# Mutating a minibinder against an ImmA/IrrE family metallo-endopeptidase

The target is a bacterial ImmA/IrrE family metallo-endopeptidase, or possibly one domain of it: MTRAQRRGAALRRKLGLSGRVDAEEVANIMGYRVERLPLVKQKEIEVDGIICVADSLGPEDSRWYIAHSLGHKVMHPGNQLWVYRNTLLGYRHEREAQDFAHTLLTDAGEAVREGLTRSLEVADYFGVPEEFLRLQAPLDIHGVYGAAE

The starting design is a 94-residue minibinder: MSKEQKEALKYLEKAEKLVKRREENGFSSKDQKKIKKALKKLRKAVEKINPQLVELVEELFVILLSDSDNKEFVKRMSAALAAVRRFIIEQKNQ

This is the structural model for those sequences.
Amino acid sequence: MTRAQRRGAALRRKLGLSGRVDAEEVANIMGYRVERLPLVKQKEIEVDGIICVADSLGPEDSRWYIAHSLGHKVMHPGNQLWVYRNTLLGYRHEREAQDFAHTLLTDAGEAVREGLTRSLEVADYFGVPEEFLRLQAPLDIHGVYGAAE
Amino acid sequence: MSKEQKEALKYLEKAEKLVKRREENGFSSKDQKKIKKALKKLRKAVEKINPQLVELVEELFVILLSDSDNKEFVKRMSAALAAVRRFIIEQKNQ
Repeated sequence: MTRAQRRGAALRRKLGLSGRVDAEEVANIMGYRVERLPLVKQKEIEVDGIICVADSLGPEDSRWYIAHSLGHKVMHPGNQLWVYRNTLLGYRHEREAQDFAHTLLTDAGEAVREGLTRSLEVADYFGVPEEFLRLQAPLDIHGVYGAAE
Repeated sequence: MSKEQKEALKYLEKAEKLVKRREENGFSSKDQKKIKKALKKLRKAVEKINPQLVELVEELFVILLSDSDNKEFVKRMSAALAAVRRFIIEQKNQ
């Protein structure tokens, strides 16, 4: 597991989270507010401790983007993302935020215990977009390597 | 409230007034130029306060250029302007 994945999993354990995570509640516990705004260009913007998500997002996308924003705050404290856009550091920061969100919102061992074997079933159980599971094969119970790619 | 915050709120108020006029009469090309000018000044002013607010102002430009009817435009733009106003007022002094 990457450092970001360990941090997301640790937060999931610390808060006793299971199943579909209430990402807004997690944000609130971490000192953030979540607001829905008529964003068109961006899916999510964080300003001064407020995570703004596009009001067009469904519940699964909203959950993901809130967790993703929290990943940035945990892994990359400060307002430096706009400085690093389109750089190697910026791409690493995005990957770390994704890794954090993935392990905050999902757990491979839990999916096994729930008898979930298909990605659509897993996505539905955790309430996350299926496409994010395909990019991060977190449910490879016997092949640990696939989840990190 | 800082001088930069007061300046930003001045241009935001101009934009709000122009948006309300569309509800009554629709936008002329002159009205569209006026609100675009106010938003450009708002963008410059918020950049001095907090560069992250620029991203919120950019969303206002996207709404301005949208193909919405007058009622939908006023609803969306007014909500977005109200959000930007709150963020400007709540800026922390550094």

The site centers on target strands carrying the hydrophobic L37, I45, V47, I50 and C52, alongside the acidic E35 and E46. Loops contribute P38 through Q42, as well as D48 and D55. The binder meets this surface mainly with helices 3 and 4.

Every structure here is predicted, and every statement about binding is computed from those structures rather than measured. Each variant is made from the best design so far, called the template, and compared with it.

## 1. L56E and E59I

On binder helix 3, L56 grazes target L37, L39, I45 and V47. Its neighbor E59 rests against the target loop and hydrogen bonds to the backbone of V40, K41 and Q42.

The variant is predicted to bind far worse, with no reliable pose. Isoleucine cannot make those side-chain hydrogen bonds, and glutamate brings charge to a hydrophobic patch, so either mutation could be responsible.

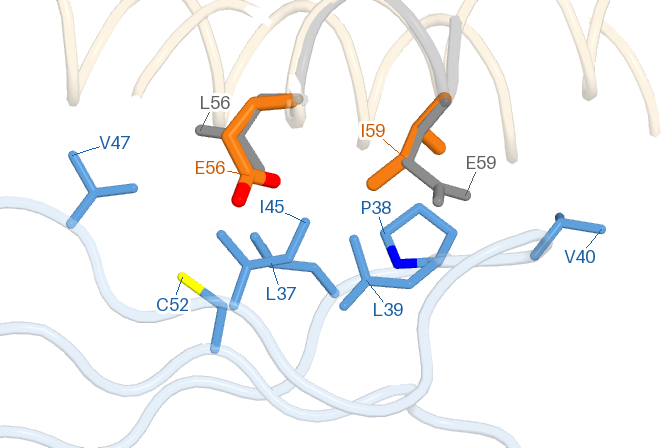
E59I and L56E laid onto the template's pose near target L37, L39, V40 and I45, with old side chains gray, new ones orange and target residues blue. Here and below, any dashes link polar atoms that lie close in one sampled model; the text follows the consensus of the predictions, so the two can differ.

## 2. S66Q and E90M

S66, on helix 3, has no consistent target contact, while E90, on helix 4, only brushes target I50.

This variant is expected to be a stronger binder and becomes the template. Q66 now lies against target V40, and M90 against I50. Methionine plausibly suits a hydrophobic partner better than glutamate does, though the two mutations' effects cannot be separated.

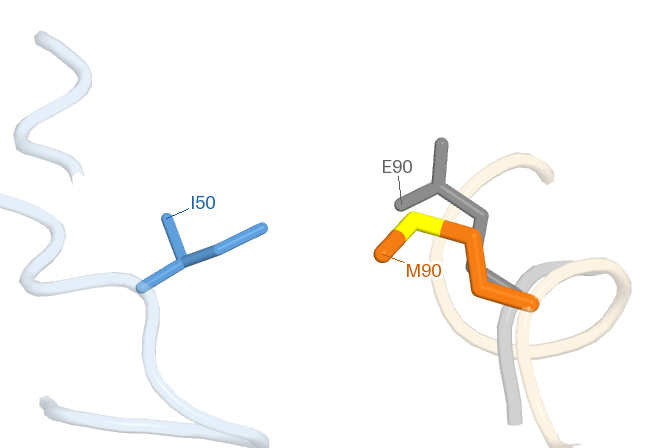
E90M beside target I50.

## 3. R86E and F87Q

On helix 4, R86 forms a salt bridge with target E35, and F87 covers target V47, I50 and C52.

A much weaker binder is expected, and no dependable placement emerges. Glutamate may repel E35, while glutamine probably covers the hydrophobic patch poorly.

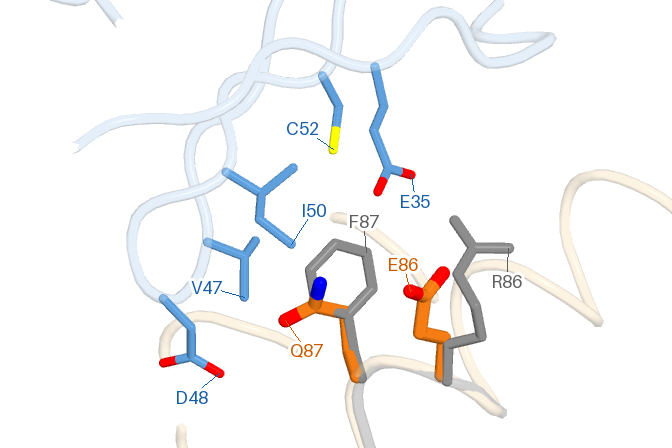
F87Q and R86E laid onto the template's pose near target E35, V47, I50 and C52.

## 4. Q52E and F87L

In the template, Q52 of helix 3 leans on target V47, which F87 also contacts along with I50 and C52.

Together the mutations give a design predicted to bind much worse. E52 sits close to the target's acidic E46 and D48, and L87 retains only I50. Both charge repulsion and lost packing are likely costs.

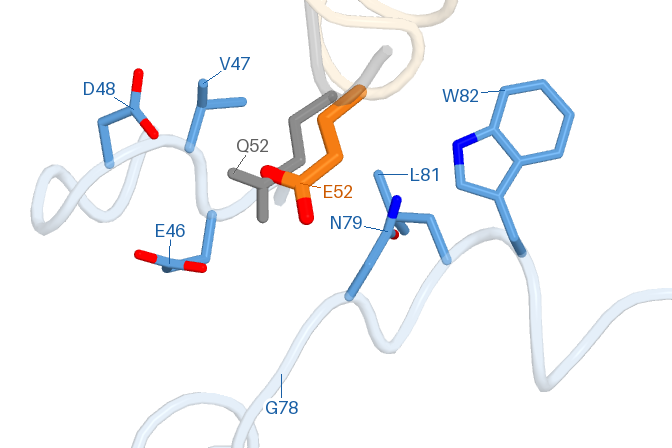
Q52E near target E46, V47 and D48.

## 5. E59Q and Q91L

E59 hydrogen bonds to the target backbone from V40 to Q42. Q91, in the loop after helix 4, hydrogen bonds to target D48.

The result is expected to be a far weaker binder, without a convincing pose. Glutamine may hold backbone NH groups less well than a carboxylate does, but leucine also forfeits the bond to D48.

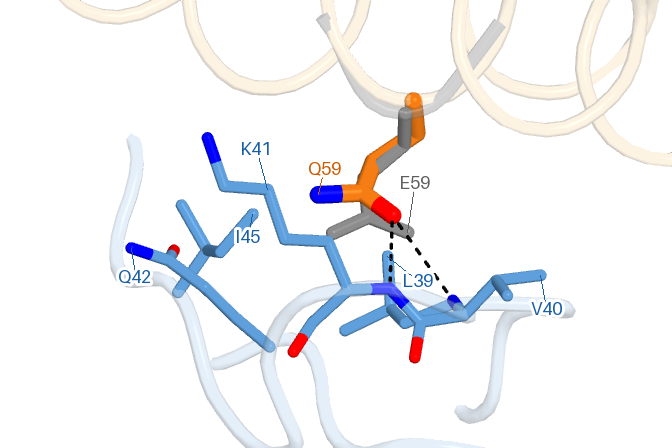
E59Q beside target V40, K41 and Q42.

## 6. R86N

This single mutation replaces the arginine that pairs with target E35.

The variant is predicted to bind about as well as the template, which is retained. N86 makes no lasting target contact, so the salt bridge appears dispensable. Its loss alone is therefore unlikely to explain variant 3.

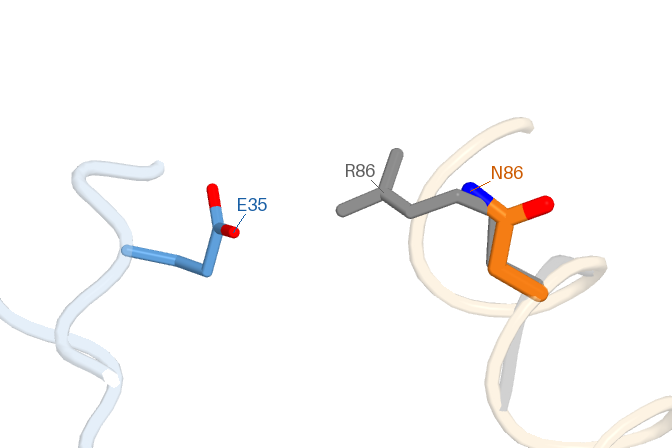
R86N near target E35.

## 7. L56M and R76Y

L56 lightly contacts target L37, L39 and I45, while R76, on helix 4, lies against target P38.

This pair is predicted to bind far worse and cannot be placed with confidence. Both new side chains could in principle suit nonpolar neighbors, so the contacts offer no clear explanation.

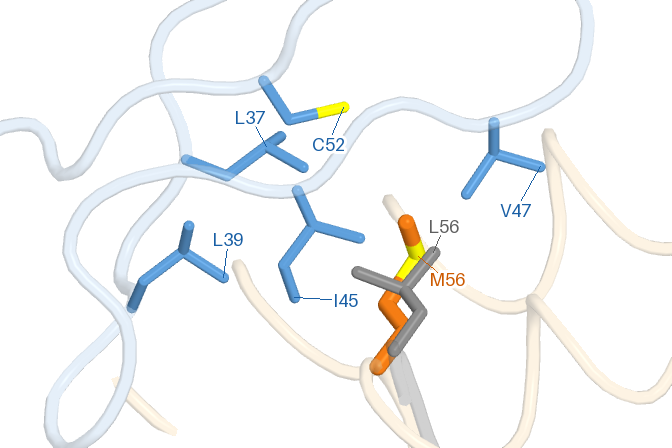
L56M among target L37, L39, I45, V47 and C52.

## 8. E59F

Only E59 changes here, the residue that rests on target L39 and K41 and hydrogen bonds to that loop's backbone.

The variant is expected to be a much weaker binder, and its pose is uncertain. This isolates position 59 as sensitive. Phenylalanine cannot replace the hydrogen bonds and may also crowd the loop.

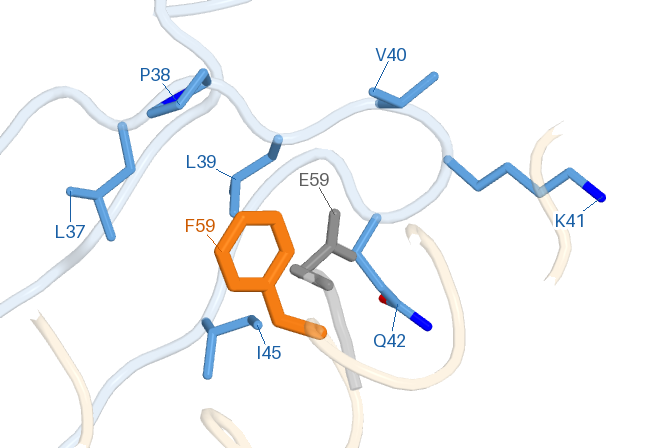
E59F beside target L39, V40, K41 and Q42.

## 9. E55T and Q91N

E55, on helix 3, touches target I45 and forms a salt bridge with target R85. Q91 hydrogen bonds to target D48.

Predicted binding is essentially unchanged, and neither mutation is kept. T55 contacts Q42 and I45, while N91 scarcely reaches D48. Both polar interactions seem expendable, unless the new packing offsets their loss.

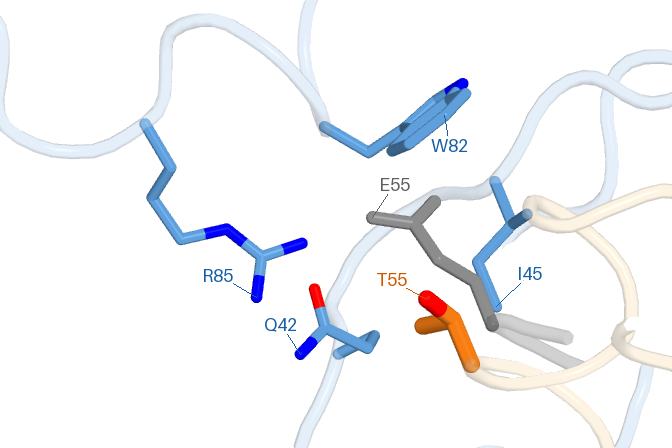
E55T near target Q42, I45, W82 and R85.

## 10. Q52N and R86E

Q52 rests against target V47, and R86 pairs with target E35.

With both replaced, the design is predicted to bind far worse and lacks a trustworthy pose. Since N86 is tolerated, the likelier causes are repulsion between E86 and E35, the shorter reach of N52, or both.

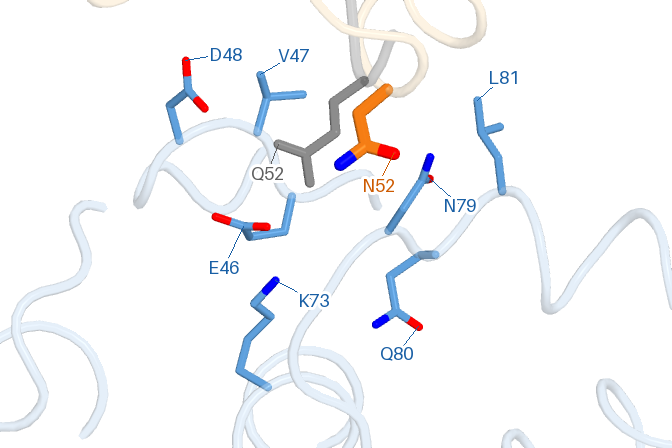
Q52N near target E46, V47, D48 and N79.

## 11. Q66L

Q66, carried forward from variant 2, lies against target V40.

The variant is expected to be neither a stronger nor a weaker binder, so Q66 stays. Leucine also meets V40, suggesting that this contact does not depend on glutamine's amide.

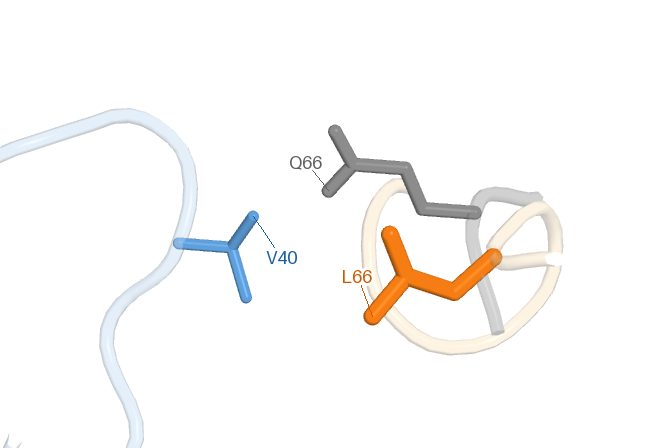
Q66L beside target V40.

## 12. N50D

N50, in the binder loop before helix 3, hydrogen bonds to target D48.

A weaker binder is expected. D50 places a negative charge beside D48, and the repulsion probably outweighs a hydrogen bond gained between binder Q52 and the backbone of target E46.

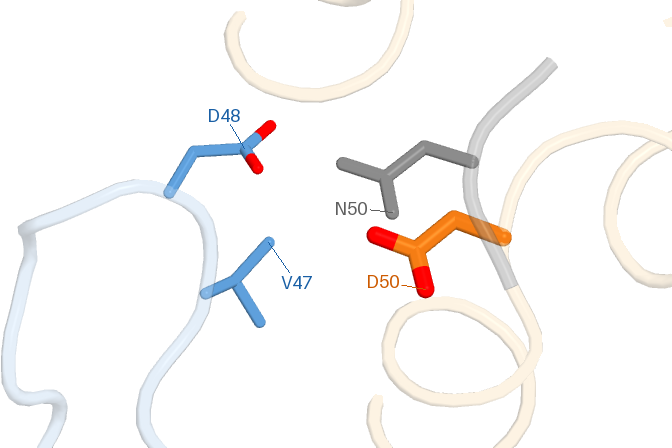
N50D beside target V47 and D48.

## 13. S28N and M90E

S28 occupies a binder loop with no regular target contact, whereas M90 sits against target I50.

This variant is predicted to bind worse. Neither new residue engages the target consistently. Losing the I50 contact is the likelier cause and agrees with variant 2, although an effect of S28N cannot be excluded.

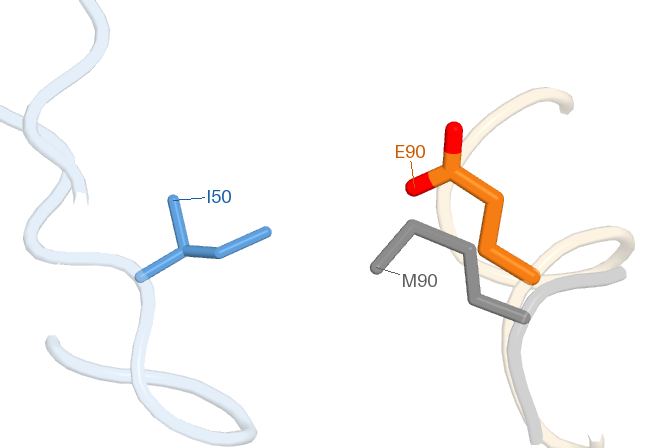
M90E near target I50.

## 14. E55R and E59Q

Both glutamates belong to helix 3. E55 contacts target I45 and R85, and E59 holds the backbone of target V40 to Q42.

The prediction is for a far weaker binder with no settled pose. R55 may repel R85, and Q59 may loosen the hold on the loop, as proposed for variant 5.

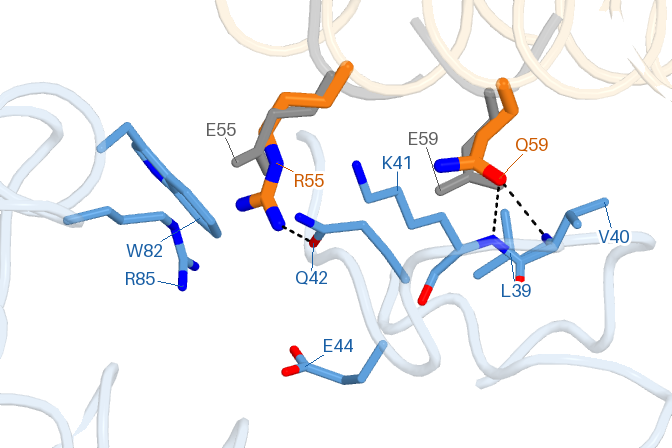
E59Q and E55R near target V40, K41, Q42, W82 and R85.

## 15. A80Y and M90W

On helix 4, A80 just reaches target P38, and M90 contacts target I50.

The design with these larger side chains is predicted to bind worse. Y80 spreads over target L37, P38 and L39, but W90 has no stable contact. The loss at I50 may outweigh the added packing, or tyrosine's bulk may displace the helix.

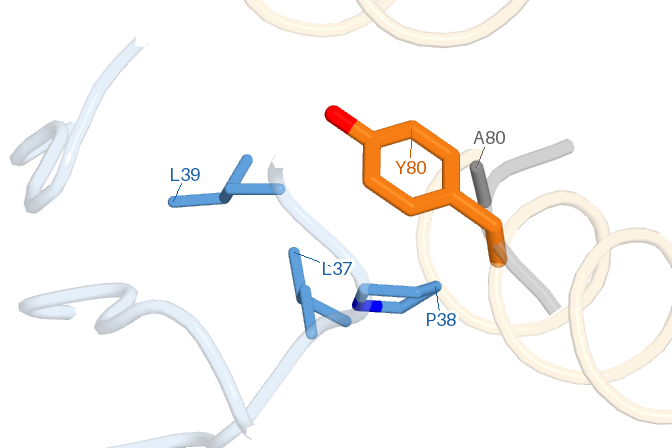
A80Y beside target L37, P38 and L39.

## 16. E55L

E55 lies against target I45 while its carboxylate pairs with target R85.

The variant is predicted to bind better and becomes the template. L55 contacts both I45 and target W82, and binder Q52 regains its hydrogen bond to the E46 backbone. Leucine's hydrophobic packing appears to be worth more than the salt bridge, whereas the smaller threonine of variant 9 may only compensate for it.

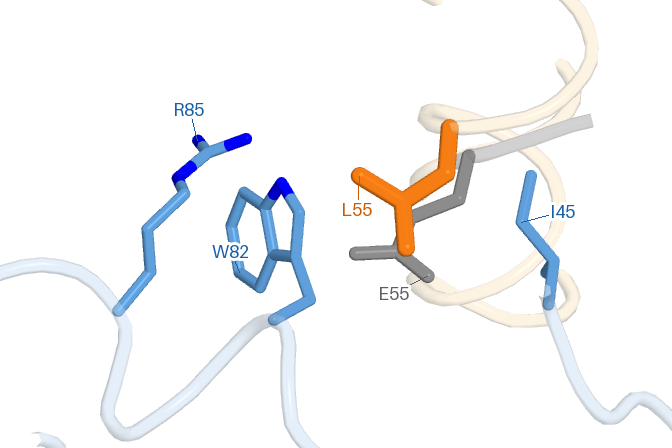
E55L near target I45, W82 and R85.

## 17. V62A and A79I

V62, on helix 3, rests on target V40, while A79, on helix 4, skims target P38.

This variant is expected to be a stronger binder, and both mutations are kept. A62 contacts target V40 and K41, and I79 packs against P38. Binder E59 gains packing with target I45 and loses it with Q42. Alanine may let the loop settle closer while isoleucine fills a gap, but neither mutation is tested alone.

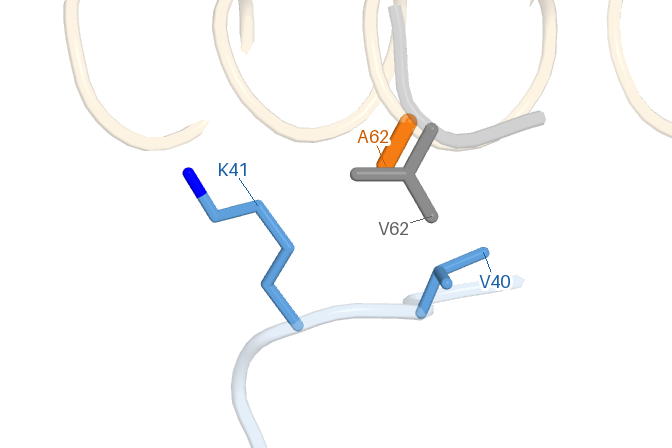
V62A beside target V40 and K41.

## The final design and what the target wants

Variant 17 is the best design overall: MSKEQKEALKYLEKAEKLVKRREENGFSSKDQKKIKKALKKLRKAVEKINPQLVLLVEELFAILLQDSDNKEFVKRMSIALAAVRRFIIMQKNQ

It carries E55L, V62A, S66Q, A79I and E90M, and is predicted to bind far better than the starting design, with a confidently modelled interface.

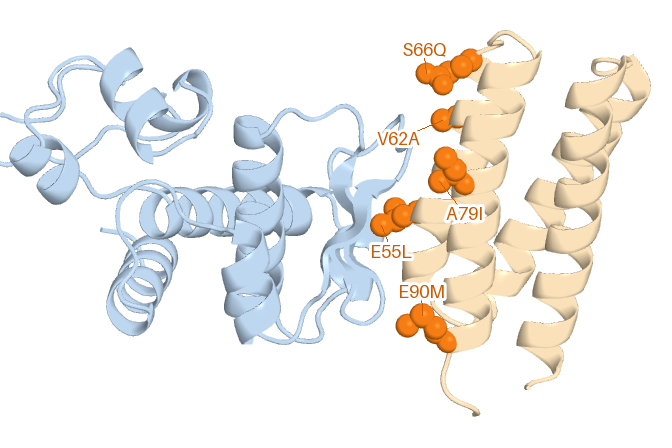
The final complex, with the target pale blue, the binder pale orange and side chains that differ from the start as orange spheres.

The predictions favor a polar anchor surrounded by hydrophobic packing. The anchor is binder E59, hydrogen bonded to the backbone of target V40, K41 and Q42. On the target strands, they favor leucine at binder position 55 against I45 and methionine at 90 against I50. Binder L56, over I45 and V47, and F87, over V47, I50 and C52, also appear worth keeping, although each is mutated only in pairs.

Along the target loop, a small residue at binder position 62 is favored together with isoleucine at 79, and either glutamine or leucine serves at 66. The salt bridges from positions 55 and 86 appear optional.

Near target E46 and D48, the predictions favor the neutral amides of binder N50 and Q52 over acids. They also disfavor replacing E59 and, on the less certain evidence of paired mutations, an acid at 86 facing E35, an arginine at 55 facing R85, and bulky aromatics at both 80 and 90.